# Substitutions in an antibody Fv against dephospho-CoA kinase

The target is a bacterial dephospho-CoA kinase, the enzyme that completes coenzyme A synthesis. The site spans helices, loops and a little strand surface, mixing hydrophobic patches with charged side chains.

Target sequence: MLKVGLTGGIGAGKSEVSRLLDAYGAVIVDADKIAREVVEPGTPGLAAVVAEFGEDVLTPDGSLDRPKLGSVVFADSGRLAALNAIVHPLVGERSAELERLAEESDGAAVVVHDVPLLAENGLAPLYDLVLVVDASPKTQLDRLVRLRGMTEDDASARMAAQASREERLALADIVIGNDGPVEELEARVREVWDELRRRADEA

Starting Fv: VH: EVQLVQSGAEVKKPGSSVKVSCKASGYTFDYSSIHWVRQAPGQGLEWIGEIMTERGYTNYNQKFKDRATLTVDKSTSTAYMELSSLRSEDTAVYYCARREIYFNELRGLDIWGQGTLVTVSS VL: DIQMTQSPSSVSASVGDRVTITCKASQGIIDQLAWYQQKPGKSPKLLIYAGHKLQSGVPSRFSDSGSGTDFTLTISSLQPEDFATYFCQQSRGLPWTFGGGTKVEIK

Here is the predicted structure of the unmutated complex.
Amino acid sequence: MLKVGLTGGIGAGKSEVSRLLDAYGAVIVDADKIAREVVEPGTPGLAAVVAEFGEDVLTPDGSLDRPKLGSVVFADSGRLAALNAIVHPLVGERSAELERLAEESDGAAVVVHDVPLLAENGLAPLYDLVLVVDASPKTQLDRLVRLRGMTEDDASARMAAQASREERLALADIVIGNDGPVEELEARVREVWDELRRRADEA
Amino acid sequence: EVQLVQSGAEVKKPGSSVKVSCKASGYTFDYSSIHWVRQAPGQGLEWIGEIMTERGYTNYNQKFKDRATLTVDKSTSTAYMELSSLRSEDTAVYYCARREIYFNELRGLDIWGQGTLVTVSS
Amino acid sequence: DIQMTQSPSSVSASVGDRVTITCKASQGIIDQLAWYQQKPGKSPKLLIYAGHKLQSGVPSRFSDSGSGTDFTLTISSLQPEDFATYFCQQSRGLPWTFGGGTKVEIK
Repeated sequence: MLKVGLTGGIGAGKSEVSRLLDAYGAVIVDADKIAREVVEPGTPGLAAVVAEFGEDVLTPDGSLDRPKLGSVVFADSGRLAALNAIVHPLVGERSAELERLAEESDGAAVVVHDVPLLAENGLAPLYDLVLVVDASPKTQLDRLVRLRGMTEDDASARMAAQASREERLALADIVIGNDGPVEELEARVREVWDELRRRADEA
Repeated sequence: EVQLVQSGAEVKKPGSSVKVSCKASGYTFDYSSIHWVRQAPGQGLEWIGEIMTERGYTNYNQKFKDRATLTVDKSTSTAYMELSSLRSEDTAVYYCARREIYFNELRGLDIWGQGTLVTVSS
Repeated sequence: DIQMTQSPSSVSASVGDRVTITCKASQGIIDQLAWYQQKPGKSPKLLIYAGHKLQSGVPSRFSDSGSGTDFTLTISSLQPEDFATYFCQQSRGLPWTFGGGTKVEIK
């Protein structure tokens, strides 16, 4: 198994790279996606959330009413901490399960952890390889303004709140540039996938 | 119950070494780092370094890089800090502390050991 | 190293008072600041961590504010159990560094 950390700055296109790697055969470990899955209907996670917050946080079809739960925990940091105490262990358990299943099915599996805060948390040592999705500051700003509807000031502030481009690139074993059209990204990600698979086979 | 339990107090002579243990229980050891922080009598807190328990990766405060050694034994969920070439100014309480590693959140040092007093005197 | 400067070094207060403690970083740390409480003979206890997030089990009378270099811990209504020494700590850069502490004492 090859354990890969995937990161990138806001607006660089990390989610598109993750999608492509998934399509090519990587096992994607995405904590935000898993956090939603562990509280779906019929899960122990949803039962625990209902036990803590009451049935009022459910929609009529029995799923979690995320806007309602959000408003409850937004108003009360102690309630947010209680929610996180339920969800965070379940995310950890599921992530470990995905790694085990990947290893069991393919000893040369490529497991990609989607880690937005990899640089900020100093997590590079946890991975065999670090992939950085990189775009110029101009490209990031343009995408945040045009595609996400941010003001230029808000986009600049969000970019400044992250680790610098230089700090992210210093961690990279492989850089995936994303300043061009989607076809160039797709070609680059295919090339990177072939390299990851080669390294996983050599391990 | 999540806890870190440290080895007992030690009295050491200058030039010797000390090795402090920190046994973790009640949580998954591999998904965390163990930090070491010391506090001299009547003083503030000083970060010594960290060890990421899954792979044994370390970061040291440069002040200690030639004298401190951080290790883990995953089979016993125990972290160790060894400090060599002790001086009288190394007299302090030495704490271990856990940081959970979480992908979308910068967690703090949420569980601390009880502290180990190391006294260095001739 | 990023230097963390706390002020005041001590404050005398009564139960029910609003107490504020400041912490200044020698360079920008975004919001990567934590606050700890320490009572005599005890280990530090985490109160607030990066992003102004309250640790589980910590009363909501504790909060912080600030970004970049200037940060403030606020205790909105001081309780008898809050008489302690408080430390800030940055996690933006290695080595991690602590402020010098602020002792909150009974007036």

All structures and binding effects here are model predictions, not experimental findings. Numbering is sequential along each chain rather than following an antibody scheme. Binder residues are labelled heavy or light; unlabelled residues belong to the target.

At the start, heavy CDR-H2 lies against P125 and L126, with salt bridges from heavy E54 to K3 and heavy R55 to D128. Heavy CDR-H3 reaches A31, D32, H88, V91 and the region around N121. The light chain touches A161 and pairs with E167. Each step modifies the best design so far, and only improvements are carried forward.

## Step 1: heavy Y31→V / heavy E54→Y / light Q32→Y

For heavy Y31→V / heavy E54→Y / light Q32→Y, the predicted call is much weaker binding. The variant cannot be placed reliably on the target. Heavy Y31 and light Q32 only graze A96 and E120, respectively, whereas heavy E54 pairs with K3. Losing that charge is a plausible cause, but the three substitutions cannot be separated.

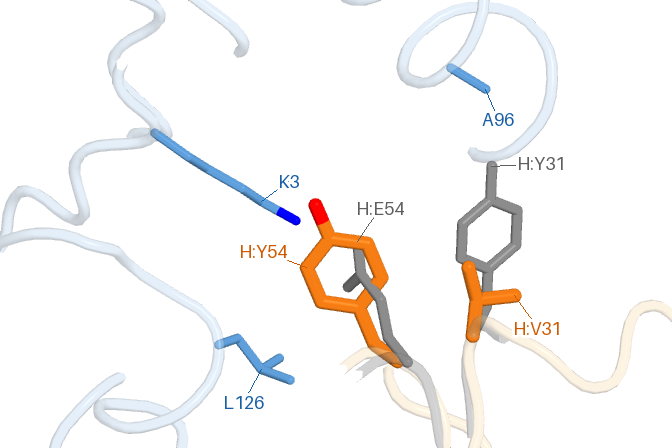
Heavy E54→Y / heavy Y31→V laid onto the earlier pose, with old side chains gray, new ones orange, and target K3, A96 and L126 blue. Throughout, dashed lines are the polar contacts of just the one model drawn; some don't hold up in repeat predictions, and the text doesn't count them.

## Step 2: heavy Y57→L / heavy N104→W

In this model, heavy Y57→L / heavy N104→W leaves the Fv worse at binding. Leucine keeps the tyrosine's contact with P125, while tryptophan trades a hydrogen bond to D32 for packing against A31, H88 and V91. The pose shifts and heavy R99 loses its hydrogen bonds to N121, suggesting that the bulky ring fits at its neighbours' expense.

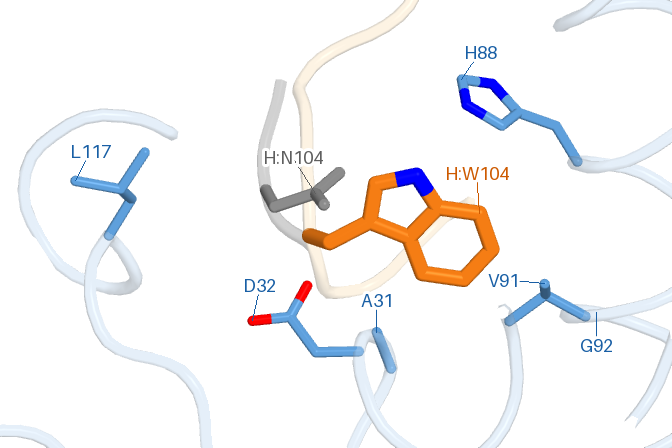
Heavy N104→W with target A31, D32, H88 and V91.

## Step 3: heavy F103→M / light R92→F

With heavy F103→M / light R92→F, predicted binding is greatly diminished. No dependable pose emerges. Methionine replaces a ring resting on A31, and phenylalanine removes the positive charge facing E167; this step alone cannot say which matters more.

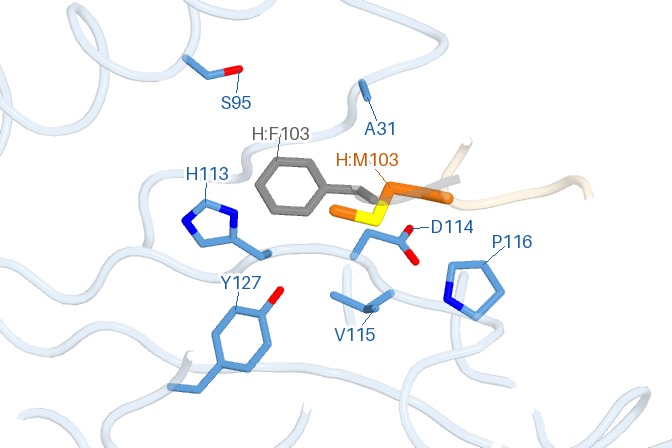
Heavy F103→M with target A31, V115 and P116.

## Step 4: heavy E54→Q / heavy N104→W / light I30→L

The prediction for heavy E54→Q / heavy N104→W / light I30→L is reduced binding. Glutamine turns the K3 salt bridge into a hydrogen bond, and leucine stays on A161. Tryptophan again gives up D32, this time adding a hydrogen bond to H88, and heavy R99 loses its bond to the N121 backbone. Both tryptophan variants fall behind, although neither isolates it.

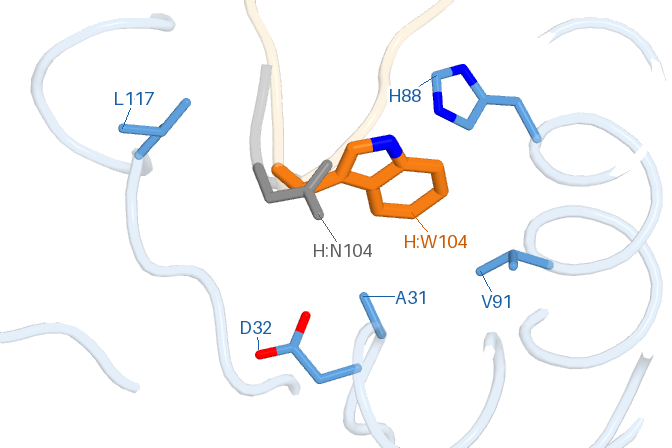
Heavy N104→W with target A31, D32, H88 and V91.

## Step 5: light R92→I

Light R92→I leaves the modelled Fv far worse at binding. Isoleucine cannot replace the salt bridge to E167, and the complex has no reliable pose. This points to the charge pair as an anchor, and its loss could also account for step 3.

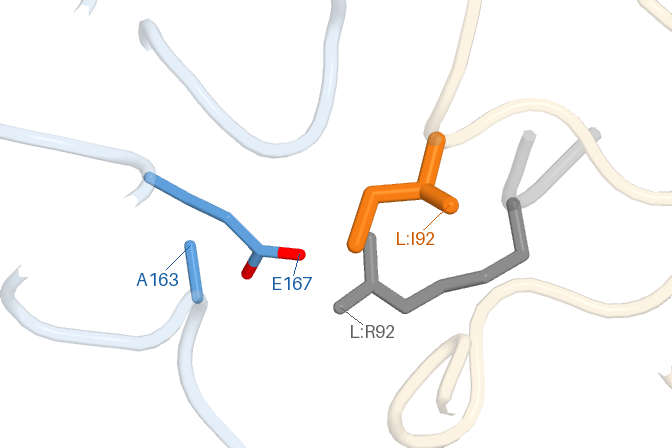
Light R92→I with target A163 and E167.

## Step 6: heavy I101→K

In the presence of heavy I101→K, computed binding falls sharply. Isoleucine nestles against L123 and L126, whereas the lysine variant finds no convincing placement. Burying a charge against two leucines probably costs too much.

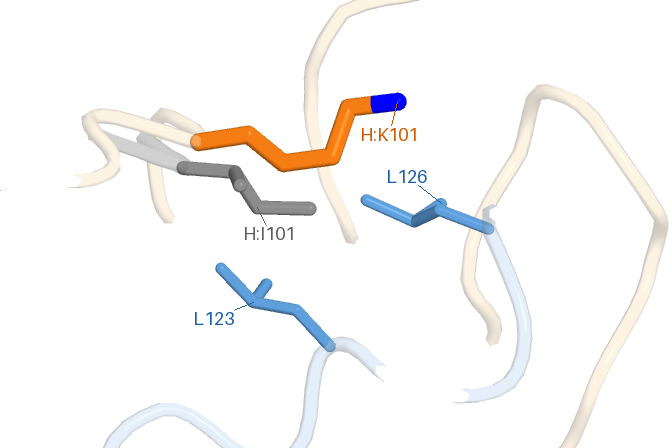
Heavy I101→K with target L123 and L126.

## Step 7: heavy E54→D / light I30→Y

For heavy E54→D / light I30→Y, the predicted call is a large loss of binding. Aspartate keeps the charge but may fall short of K3, and tyrosine may crowd the surface at A161. With two changes and no trustworthy pose, both explanations remain guesses.

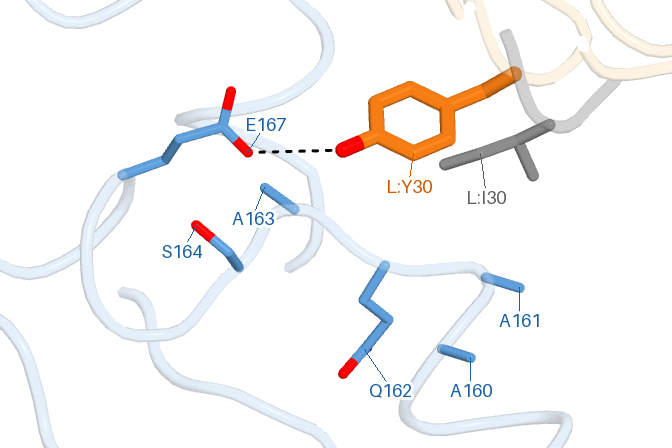
Light I30→Y with target A160, A161, Q162 and E167.

## Step 8: heavy Y57→H / light G93→Y

In this model, heavy Y57→H / light G93→Y makes the Fv better at binding. Histidine keeps a ring against P125. The new tyrosine just brushes E167, where glycine has no steady contact, and heavy R55 loses a hydrogen bond to the L126 backbone. These contacts do not explain the gain. Both substitutions are carried forward.

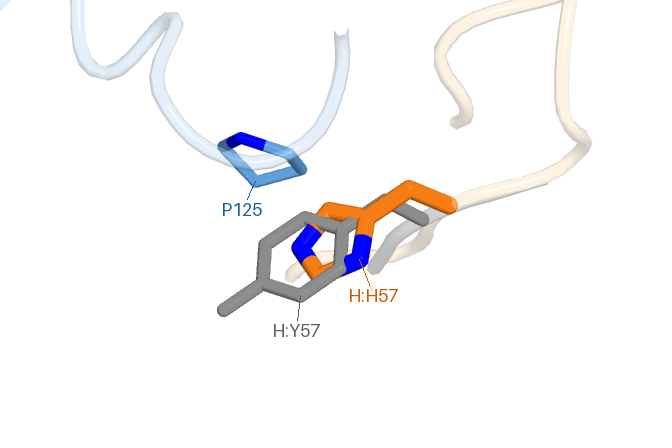
Heavy Y57→H with target P125.

## Step 9: heavy F103→P

With heavy F103→P, predicted binding is enhanced. In the best design so far, phenylalanine rests on V115; proline contacts both V115 and A31. Its compact nonpolar ring may fit this patch better, and its restricted backbone may steady the loop. The proline is kept.

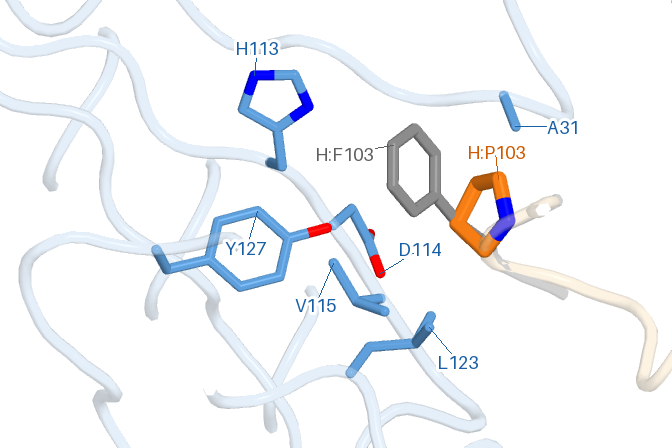
Heavy F103→P with target A31, D114 and V115.

## Step 10: heavy P103→N

Heavy P103→N is predicted to reduce binding. Asparagine retains V115 but loses A31. A more flexible, polar residue seems a poorer match for these two nonpolar side chains.

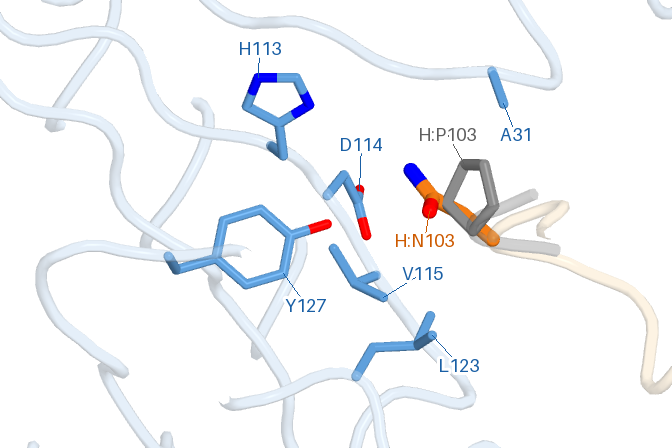
Heavy P103→N with target A31, D114 and V115.

## Step 11: light R92→L

Light R92→L leaves the Fv far worse at binding in the model. The E167 salt bridge disappears, leucine finds no lasting contact, and heavy R99 loses its hydrogen bond to N121. As in step 5, a hydrophobic side chain appears unable to stand in for the charge.

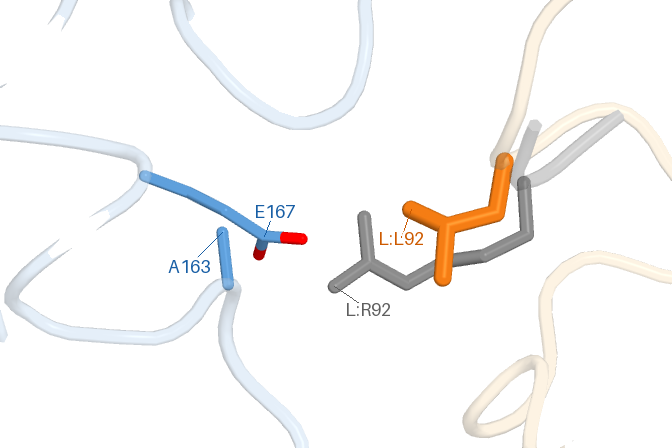
Light R92→L with target A163 and E167.

## Step 12: heavy L106→P / light I30→L

With heavy L106→P / light I30→L, computed binding is essentially unaffected. Proline keeps N121 and adds L117, while the new leucine keeps A161 and adds Q162. Extra contacts need not mean a better design, and neither substitution is kept here.

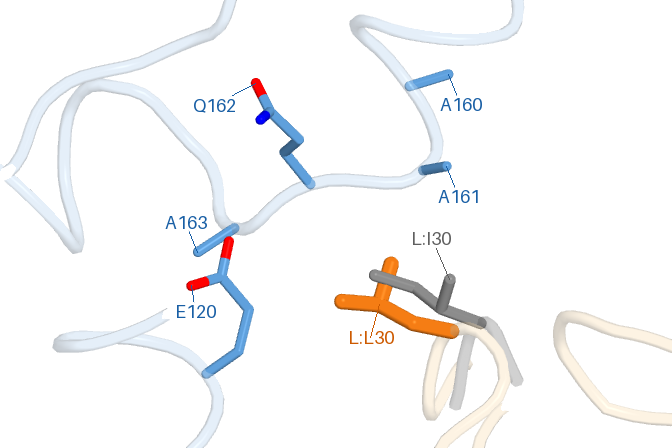
Light I30→L with target E120, A161 and Q162.

## Step 13: heavy P103→D

For heavy P103→D, the prediction is greatly reduced binding. Proline's fit against A31 and V115 gives way to an uncertain pose. The drop exceeds that with asparagine, plausibly because a carboxylate is harder to bury and would lie near the acidic D114.

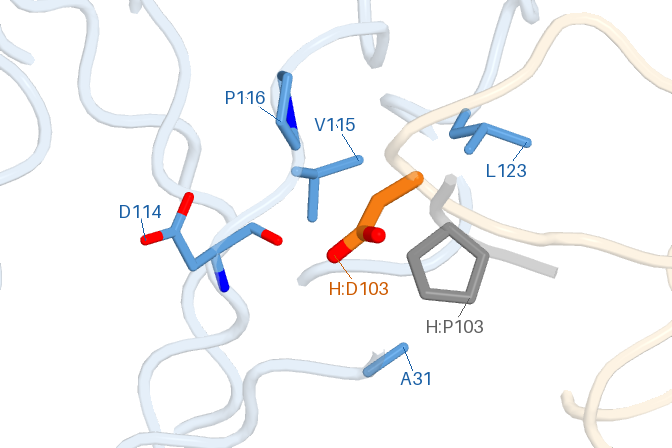
Heavy P103→D with target A31, D114 and V115.

## Step 14: heavy L106→P / heavy R107→G / light I30→L

In this model, heavy L106→P / heavy R107→G / light I30→L leaves the Fv worse at binding. Leucine again reaches Q162, but glycine loses the hydrogen bond to H88, proline only skims L117 and N121, and heavy R99 loses its bond to N121. Only heavy R107→G distinguishes this variant from step 12, which implicates the loss of arginine.

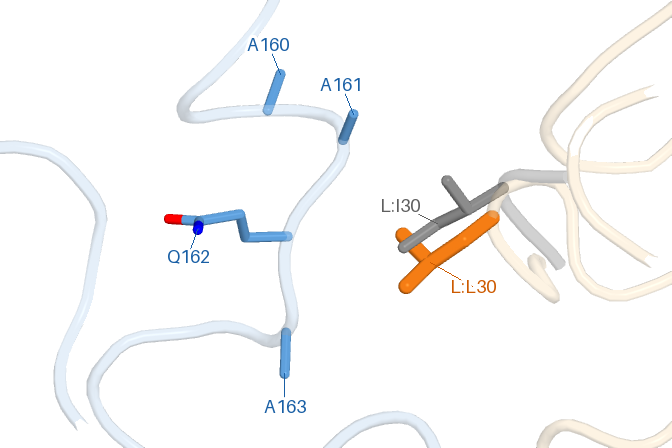
Light I30→L with target A160, A161, Q162 and A163.

## Step 15: heavy D30→T / light I30→L / light S56→F

In the presence of heavy D30→T / light I30→L / light S56→F, predicted binding is enhanced. Heavy position 30 has no steady contact before or after, and leucine adds Q162 to A161. Where serine merely grazes A81 and A85, phenylalanine lies across A81, A82 and A85. Covering this alanine-rich helix face is a plausible source of the gain, though no variant isolates it. All three are kept.

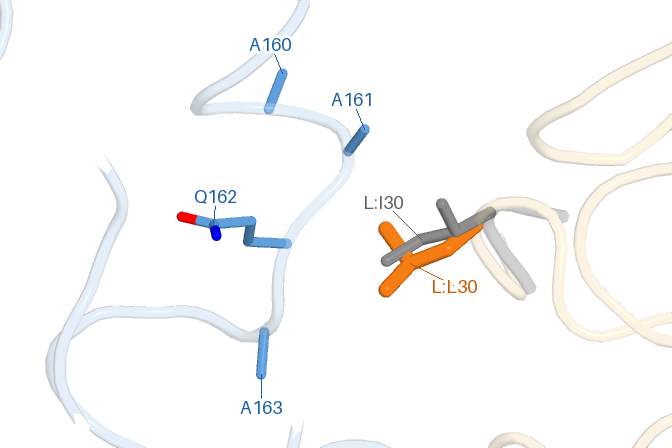
Light I30→L with target A160, A161, Q162 and A163.

## Step 16: heavy R107→E

The predicted call for heavy R107→E is much weaker binding. Arginine hydrogen-bonds to H88, while the glutamate variant cannot be placed with confidence. The shorter side chain may miss H88, and its reversed charge may repel nearby E120.

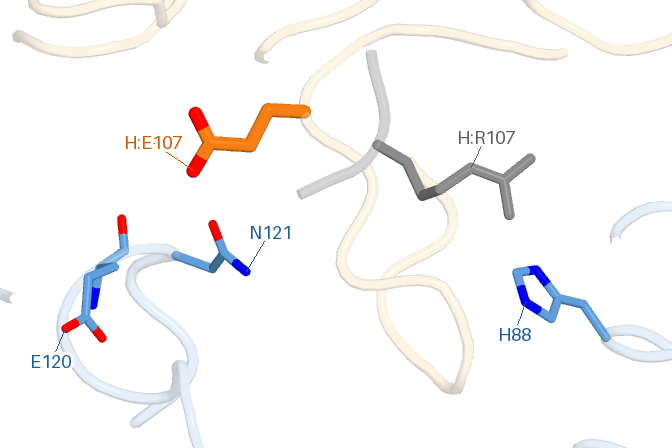
Heavy R107→E with target H88, E120 and N121.

## The final design

The best design overall comes from step 15 and is predicted to bind far better than the start. It carries heavy D30→T / Y57→H / F103→P and light I30→L / S56→F / G93→Y.

Final Fv: VH: EVQLVQSGAEVKKPGSSVKVSCKASGYTFTYSSIHWVRQAPGQGLEWIGEIMTERGHTNYNQKFKDRATLTVDKSTSTAYMELSSLRSEDTAVYYCARREIYPNELRGLDIWGQGTLVTVSS VL: DIQMTQSPSSVSASVGDRVTITCKASQGILDQLAWYQQKPGKSPKLLIYAGHKLQFGVPSRFSDSGSGTDFTLTISSLQPEDFATYFCQQSRYLPWTFGGGTKVEIK

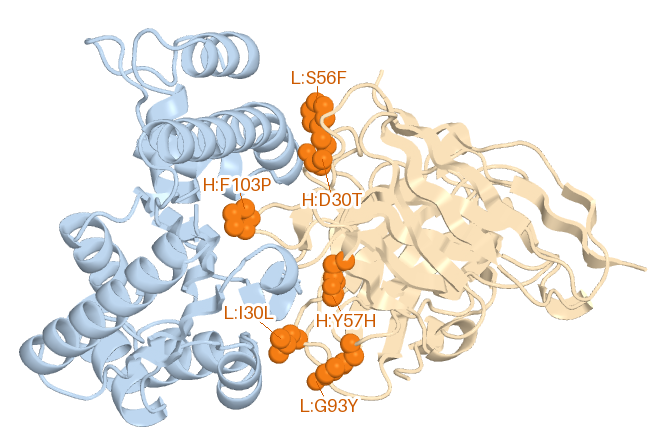
The final complex, with the target pale blue, the binder pale orange, and side chains that differ from the start as orange spheres.

## What this target wants

The predictions favor a heavy CDR-H3 that combines nonpolar fit with specific hydrogen bonds. Hydrophobic heavy I101 covers L123 and L126, and proline, the best residue tried at heavy 103, meets A31 and V115. Around them, heavy R99, N104 and R107 bond to target N121, D32 and H88, respectively.

Farther out, the favored design keeps complementary charges: light R92 with E167, the best supported pair; heavy E54 with K3, never changed alone; and heavy R55 with D128, untested. Histidine at heavy 57 against P125, leucine at light 30 against A161 and Q162, and phenylalanine at light 56 on the alanine-rich helix are favored as parts of combinations.

The predictions argue against hydrophobic replacements for light R92, lysine at heavy 101, asparagine or aspartate at heavy 103, and glycine or glutamate at heavy 107. More tentatively, they disfavor tryptophan at heavy 104, where added packing comes with the loss of existing hydrogen bonds.